Engineering a nanobody against an AsnC/Lrp ligand binding domain protein

The target was a transcription regulator AsnC/Lrp ligand binding domain-containing protein from the TACK group: MRGGRVKPLREIVAFVSISIMPRSYYPEVLKRIKEIEEVEEIYGVTGEYDLLLRIKVNDMKTFSERLGLISSLRGVSKTYTMLVVDAIKERP

The starting binder was a nanobody of 116 residues: EVQLVESGGGLVQAGGSLGLSCSASGLTFSTYNMGWYRQAPGKQREFVARITTSGSTSYADTVKGRFTISRDNAKNTVYLQMNSLKPEDTAVYYCSSDRDLNDWYWGQGTLVTVSS

Computed backbone of the complex, before any changes:
């Protein structure tokens, strides 16, 4: 349980692309990723990667912990992380 | 080929201590953050500790004050000193490495059993 009062930190948003190999691990990987609270959006994508995640956390230490968990899942063969440094346009 | 090899696992009584090490090869060790995760039987893998390239450390709440992560860049090795062990610490312990939150590598694990 992560309890106690924490000093507010700037919100961190990241996009993480995930490759899954072999494909038979796809359902279990997806199931485990859905259990991660900080993963707000999950997309199936075309191209080099299989999934694209939008992750939101309150600090970098939490982000690194969650990313480690994701990368450790059986079937996750590669991850690519992009931290959002500036939200240039979010509404059409 | 990158390889991470954990060692030091074994059987220890509750209240005891155990030191783990993880030797890395096939990477420029000083540019990688290093960490430890664990997986108890029937449970999902969980974070234990991480040490950055600059030496900054972080720990899971369940191990703070009992476990210490350190690194020796000259030996391409990361360590986990585990003190005041509890039966709940029983798990397979995995070494991890990442560079800038990318290029993740994992070891095969070493079993730690803490008997009551």
């Amino acid at each position: 349980m992560r309890g106690g009062r924490v000093k507010p930190l700037r919100e961190i948003v990241a996009f993480v692309s995930i490759s899954i190999m072999p494909r038979s691990y796809y359902p279990e990987v997806l199931k485990r990723i859905k259990e991660i609270e900080e993963v707000e959006e999950i997309y199936g994508v075309t191209g080099e990667y299989d999934l694209l995640l939008r992750i939101k956390v309150n600090d970098m230490k939490t982000f690194s912990e969650r990313l480690g968990l994701i990368s450790s899942l059986r079937g996750v063969s590669k991850t690519y992380t992009m931290l959002v440094v500036d939200a240039i346009k979010e509404r059409p | 080929e990158v390889q991470l090899v954990e060692s030091g696992g074994g059987l220890v009584q509750a209240g005891g201590s155990l030191g783990l090490s993880c030797s890395a090869s096939g990477l420029t060790f000083s540019t990688y953050n290093m960490g430890w995760y664990r997986q108890a039987p029937g449970k999902q893998r969980e974070f234990v500790a991480r040490i950055t390239t600059s030496g900054s450390t972080s720990y899971a709440d369940t191990v703070k004050g009992r476990f210490t992560i350190s690194r020796d860049n000259a030996k391409n090795t990361v360590y986990l000193q585990m003190n005041s062990l509890k039966p709940e610490d029983t798990a397979v312990y995995y070494c991890s490495s990442d560079r800038d939150l990318n290029d993740w590598y994992w070891g095969q694990g070493t079993l730690v059993t803490v008997s009551s």

The site centred on a helical stretch of the target from M60 to S72, with strand residues around T81 and another helix carrying R32 and E35. Binder framework residues Y37, R45, F47 and W106 lay against the main helix, CDR2 met target K61 and S64, and CDR3 spanned helix and strand. All structures and binding outcomes here were computed, with no experiment behind them. Numbering is sequential along each chain, not by an antibody scheme, and every mutation is in the binder.

The first candidate carried S58→W in CDR2, where serine touched target K61. Relative to the starting design, the mutation raised predicted affinity, and the candidate became the current lead. Tryptophan also lay against K61, and its broad ring probably covered more of the lysine's hydrocarbon chain. The gain came despite lost hydrogen bonds from binder Q44 and R50 to target E35 and S64.

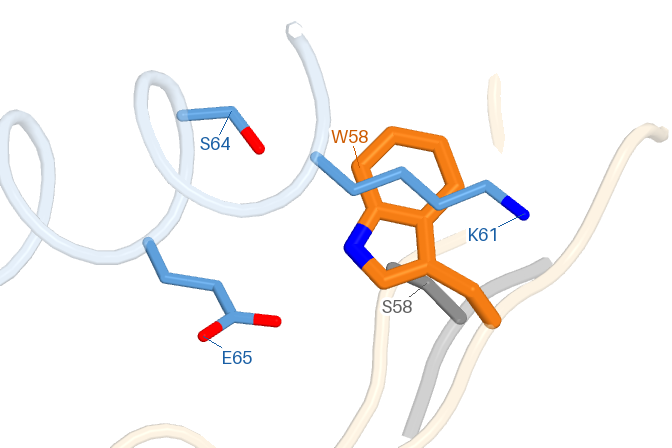
S58→W is shown with the old side chain in gray, the new one in orange, and target K61, S64 and E65 in blue. Throughout, dashed lines are the polar contacts of just the one model drawn; the text follows the consensus of the predictions, so the two can differ.

L101→H changed a CDR3 leucine that contacted target F63, S64 and L67 and hydrogen-bonded through its backbone to T81. With histidine present, the binder's hold was predicted to tighten, and the mutation was kept. Histidine preserved those contacts and added a hydrogen bond to target S64, while binder Q44 and N102 gained bonds to target E35 and T81. A compact polar ring may suit this partly polar, partly hydrophobic patch.

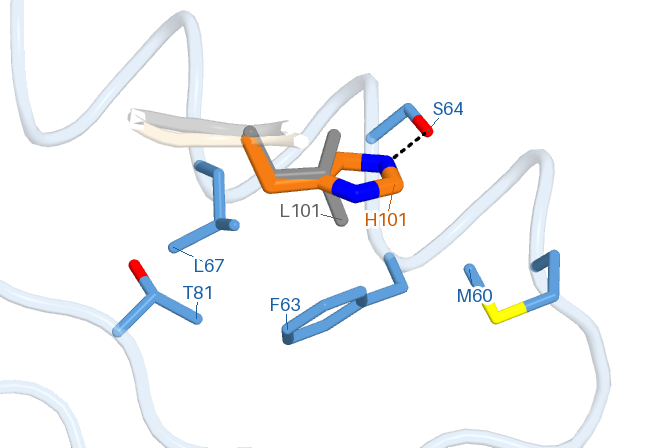
L101→H is shown with target M60, F63, S64, L67 and T81.

W104→Y replaced a CDR3 tryptophan resting on target L67, G68 and S71. The candidate underperformed the current lead in the prediction and was set aside. Tyrosine reached the same residues, so the contacts alone did not explain the loss. Glycine leaves an open patch on a helix, which the larger ring may cover better.

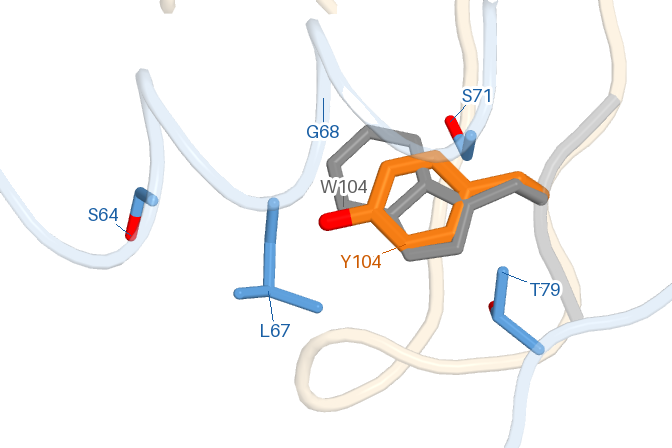
W104→Y is shown beside target L67, G68 and S71.

H101→F + N102→T altered both the histidine bonded to target S64 and an asparagine bonded to the backbone and side chain of target T81. Against the current lead, the pair sharply lowered predicted affinity. Phenylalanine reached target M60 but lost L67 and the S64 bond, while threonine touched target Y80 and kept only the bond to the T81 backbone. Either mutation could have been responsible.

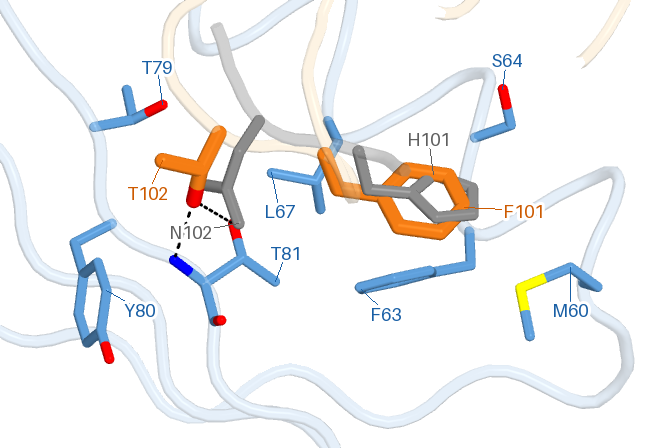
H101→F + N102→T is shown with target M60, F63, S64, L67, Y80 and T81.

H101→Q removed the ring lying against target F63, S64 and L67. With glutamine there, the hold was expected to loosen. Glutamine retained the histidine's hydrogen bonds and added contact with target M60 and T81, although binder Y37 left target L69. Bonding to S64 was evidently not enough, and the flexible chain may have cost more to fix in place than a ring.

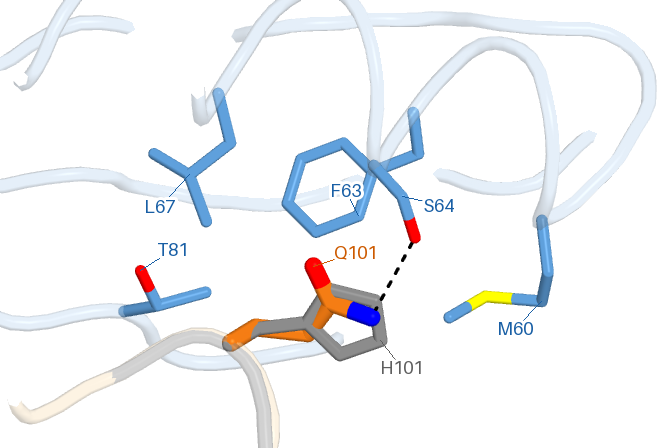
H101→Q is shown among target M60, F63, S64, L67 and T81.

W104→H put a small polar ring where tryptophan covered target L67, G68 and S71. In the prediction, it fell far short of the current lead. Histidine no longer touched G68, and binder N102 lost a hydrogen bond to target T81. The ring was probably too small to span this face of the helix.

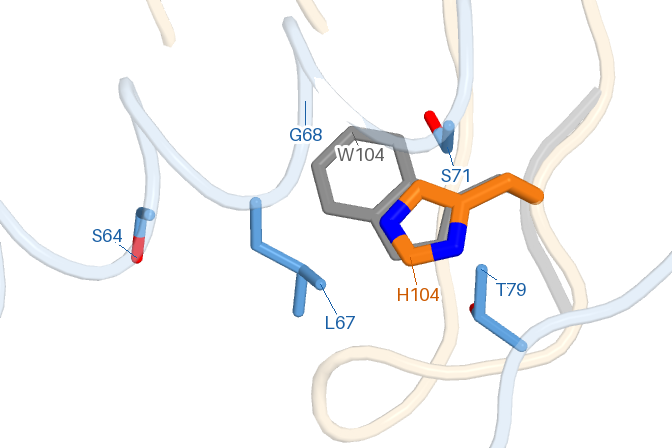
W104→H is shown beside target L67, G68 and S71.

H101→Y enlarged the ring that met target F63, S64 and L67. Compared with the current lead, it lowered predicted affinity. Tyrosine extended to target M60 and L83 but made no hydrogen bond to S64. Binder Y37 and R50 bonded to that serine instead, and binder Q44 lost target E35, suggesting that the added bulk shifted the interface.

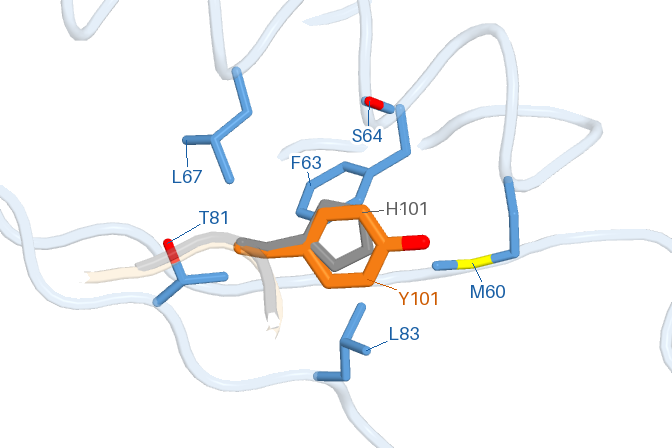
H101→Y is shown with target M60, F63, S64, L67, T81 and L83.

W104→F substituted a plain benzene ring for the indole over target L67, G68 and S71. With this mutation, the modelled hold loosened. Contact with G68 disappeared, and binder N102 lost part of its contact with target T81. Aromatic character alone apparently could not replace the breadth of tryptophan.

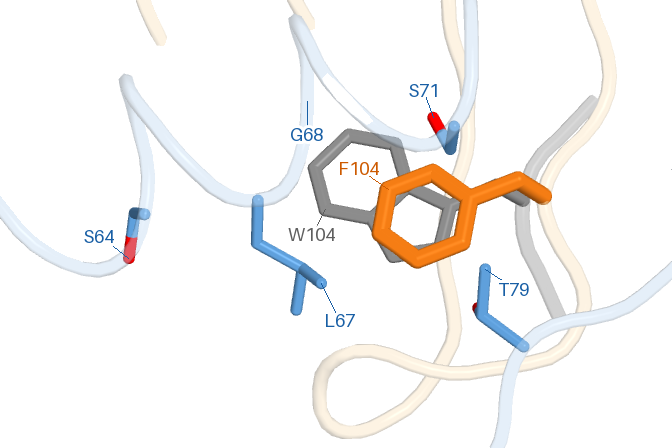
W104→F is shown beside target L67, G68 and S71.

W58→S restored the original serine where tryptophan leaned on target K61. The reversion underperformed the current lead in the calculation. Serine still touched K61, but binder K64 now lay near that like charge, and binder Q44 lost its bond to target E35. Less buried surface and some repulsion may have outweighed a new backbone bond from binder Y59 to target K61.

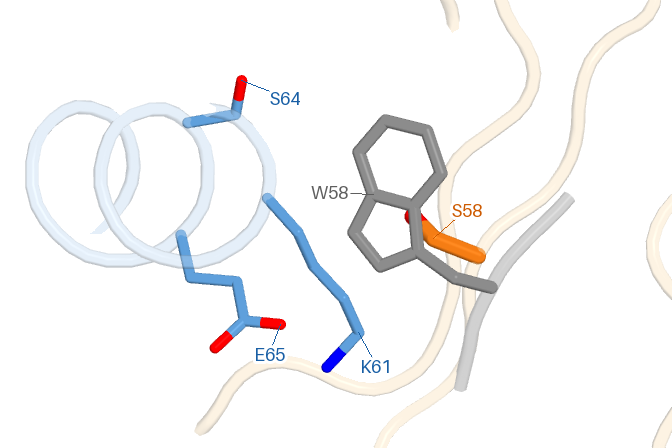
W58→S is shown with target K61, S64 and E65.

R50→K + N102→Q changed a CDR2 arginine touching target S64 and the asparagine bonded to target T81. With the current lead as the baseline, the pair raised predicted affinity, and both were carried forward. Lysine hydrogen-bonded to S64, while binder H101 left that serine and met target M60. Glutamine still lay against T81 and bonded to its backbone. The exchange of partners may have improved the fit, but neither mutation could be credited alone.

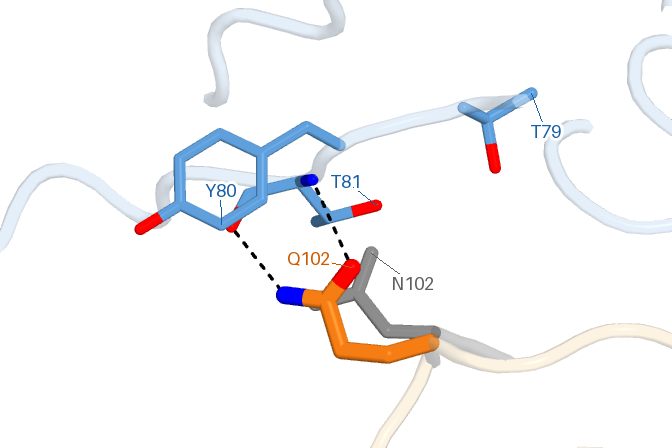
N102→Q is shown beside target T79, Y80 and T81.

W104→Y was then made in this new background, where tryptophan still covered target L67, G68 and S71. With tyrosine present, the hold was predicted to loosen greatly. The contact partners again stayed the same, so any explanation based on ring area remained an inference.

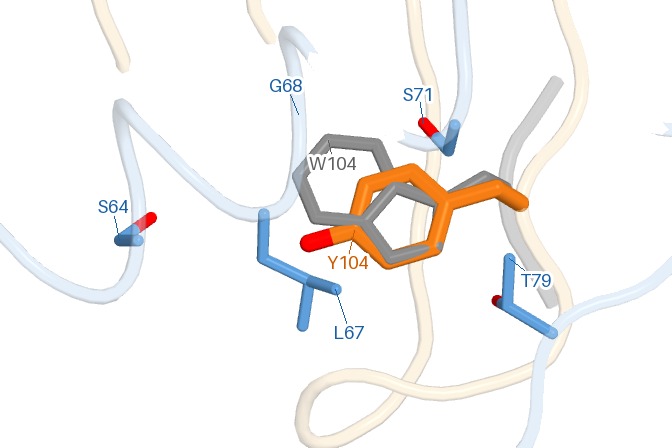
W104→Y is shown with target S64, L67, G68, S71 and T79.

W104→R placed a flexible, charged side chain where the indole met target L67, G68 and S71. Its computed standing was far below the current lead. No reliable binding pose emerged, so new contacts could not be assigned. Burying a charge against leucine and glycine would probably be costly.

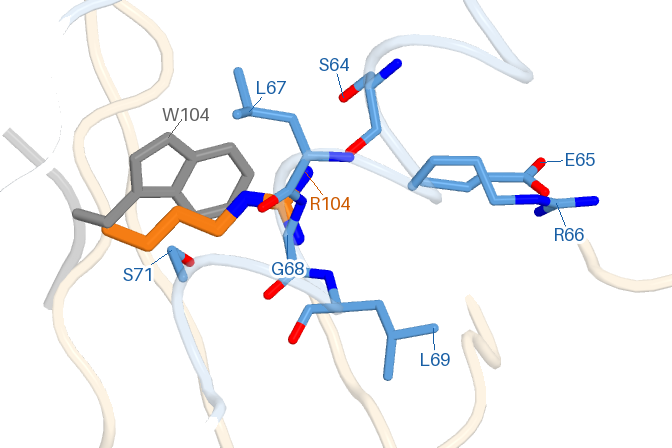
W104→R is laid onto the earlier design's pose, near target L67, G68 and S71.

W58→G + H101→I removed two rings. By this stage the tryptophan touched target K61 and S64 and hydrogen-bonded to E65, while the histidine contacted target M60, F63, L67 and T81. Relative to the current lead, the pair greatly lowered predicted affinity. The binder could not be placed with confidence, perhaps because two supports had been disturbed at once.

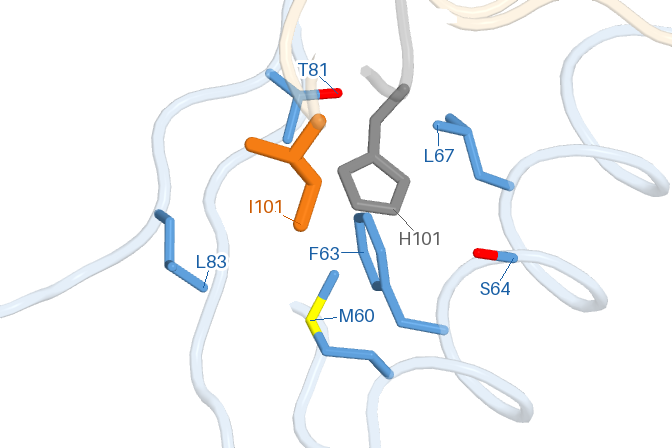
H101→I is shown with target M60, F63, L67 and T81.

K50→R + W104→Y replaced the lysine bonded to target S64 and the tryptophan over target L67, G68 and S71. With both present, the hold was expected to weaken markedly. Arginine touched S64 without bonding, tyrosine kept the tryptophan's partners, and binder W58 lost its bond to target E65. Binder H101 returned from target M60 to S64. Since W104→Y alone had caused a large loss, the arginine's share was uncertain.

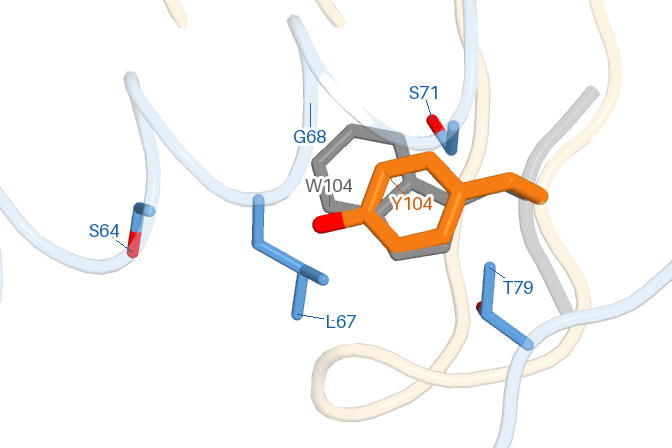
W104→Y is shown near target L67, G68 and S71.

Q102→T shortened the side chain that lay against target T81 and bonded to its backbone. The candidate trailed the current lead by a wide margin in the prediction. Threonine only grazed target T79, Y80 and T81, suggesting that in this background it lacked the reach to secure the strand.

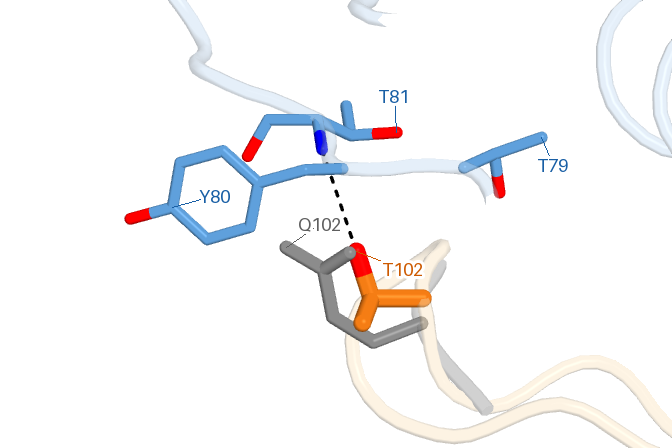
Q102→T is shown beside target T79, Y80 and T81.

K50→T removed the amino group bonded to target S64. Against the current lead, it steeply lowered predicted affinity. Threonine made no lasting contact with the target, probably because it could not cross a gap that lysine and arginine both spanned.

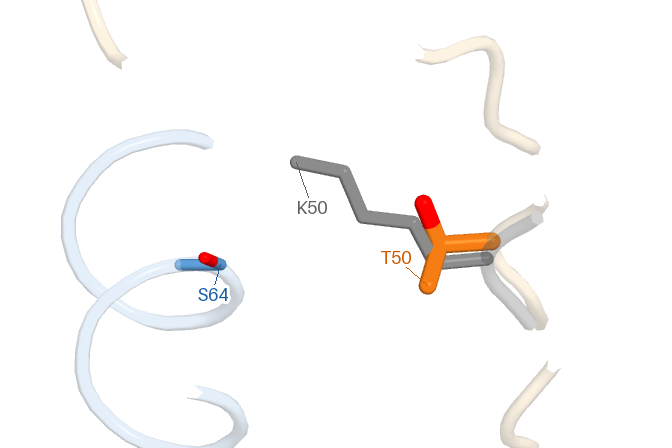
K50→T is shown with target S64.

T57→Y changed a CDR2 threonine whose backbone had initially bonded to target K61 but which now had no persistent partner. With tyrosine present, the hold was predicted to tighten, and the candidate became the current lead. Tyrosine had no persistent target partner either, so the contacts left the gain unexplained.

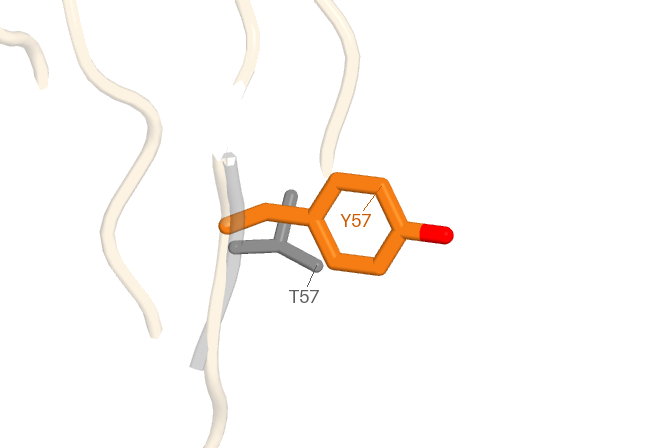
T57→Y is shown with no target residue close enough to be drawn.

W58→Q + H101→L replaced the tryptophan at target K61, S64 and E65 and the histidine at target M60, F63, L67 and T81. In the calculation, the pair greatly underperformed the current lead and gave no dependable pose. The loss agreed with the earlier advantage of histidine over leucine, though the two mutations' effects could not be separated.

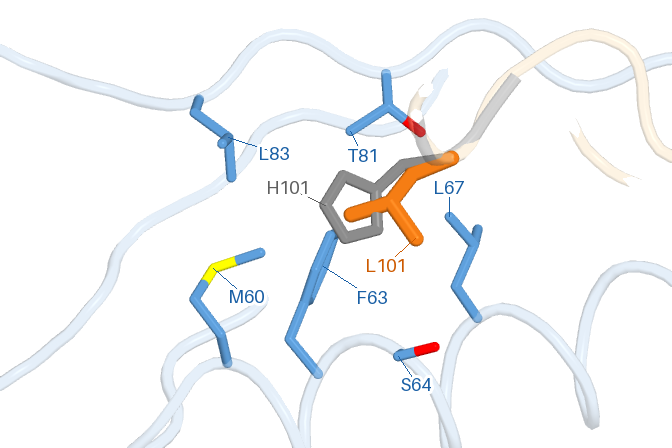
H101→L is shown with target M60, F63, L67 and T81.

The best design overall carried R50→K + T57→Y + S58→W + L101→H + N102→Q. Its interface was modelled with confidence, and its predicted binding was far better than that of the starting nanobody.

Its sequence was: EVQLVESGGGLVQAGGSLGLSCSASGLTFSTYNMGWYRQAPGKQREFVAKITTSGSYWYADTVKGRFTISRDNAKNTVYLQMNSLKPEDTAVYYCSSDRDHQDWYWGQGTLVTVSS

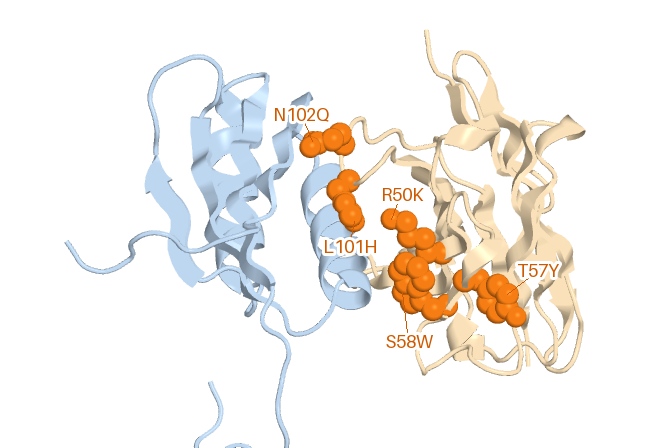
The whole final complex is shown with the target in pale blue, the binder in pale orange, and the side chains that differ from the start as orange spheres.

Against this target, the predictions favored a broad tryptophan at binder position 104 over target L67, G68 and S71, and another at 58 against target K61, S64 and E65. They favored a compact histidine at 101 between helix and strand, together with lysine at 50 to reach target S64 and glutamine at 102 to reach the backbone of target T81. Tyrosine at 57 helped for no evident reason. Binder Y37, Q44, R45, F47 and W106 completed the interface but were never varied.

The predictions disfavored smaller rings or arginine at 104, serine at 58, short threonines at 50 and 102, and leucine, glutamine or tyrosine at 101. At that position, a side chain's shape and polarity appeared to matter more than how many target residues it touched.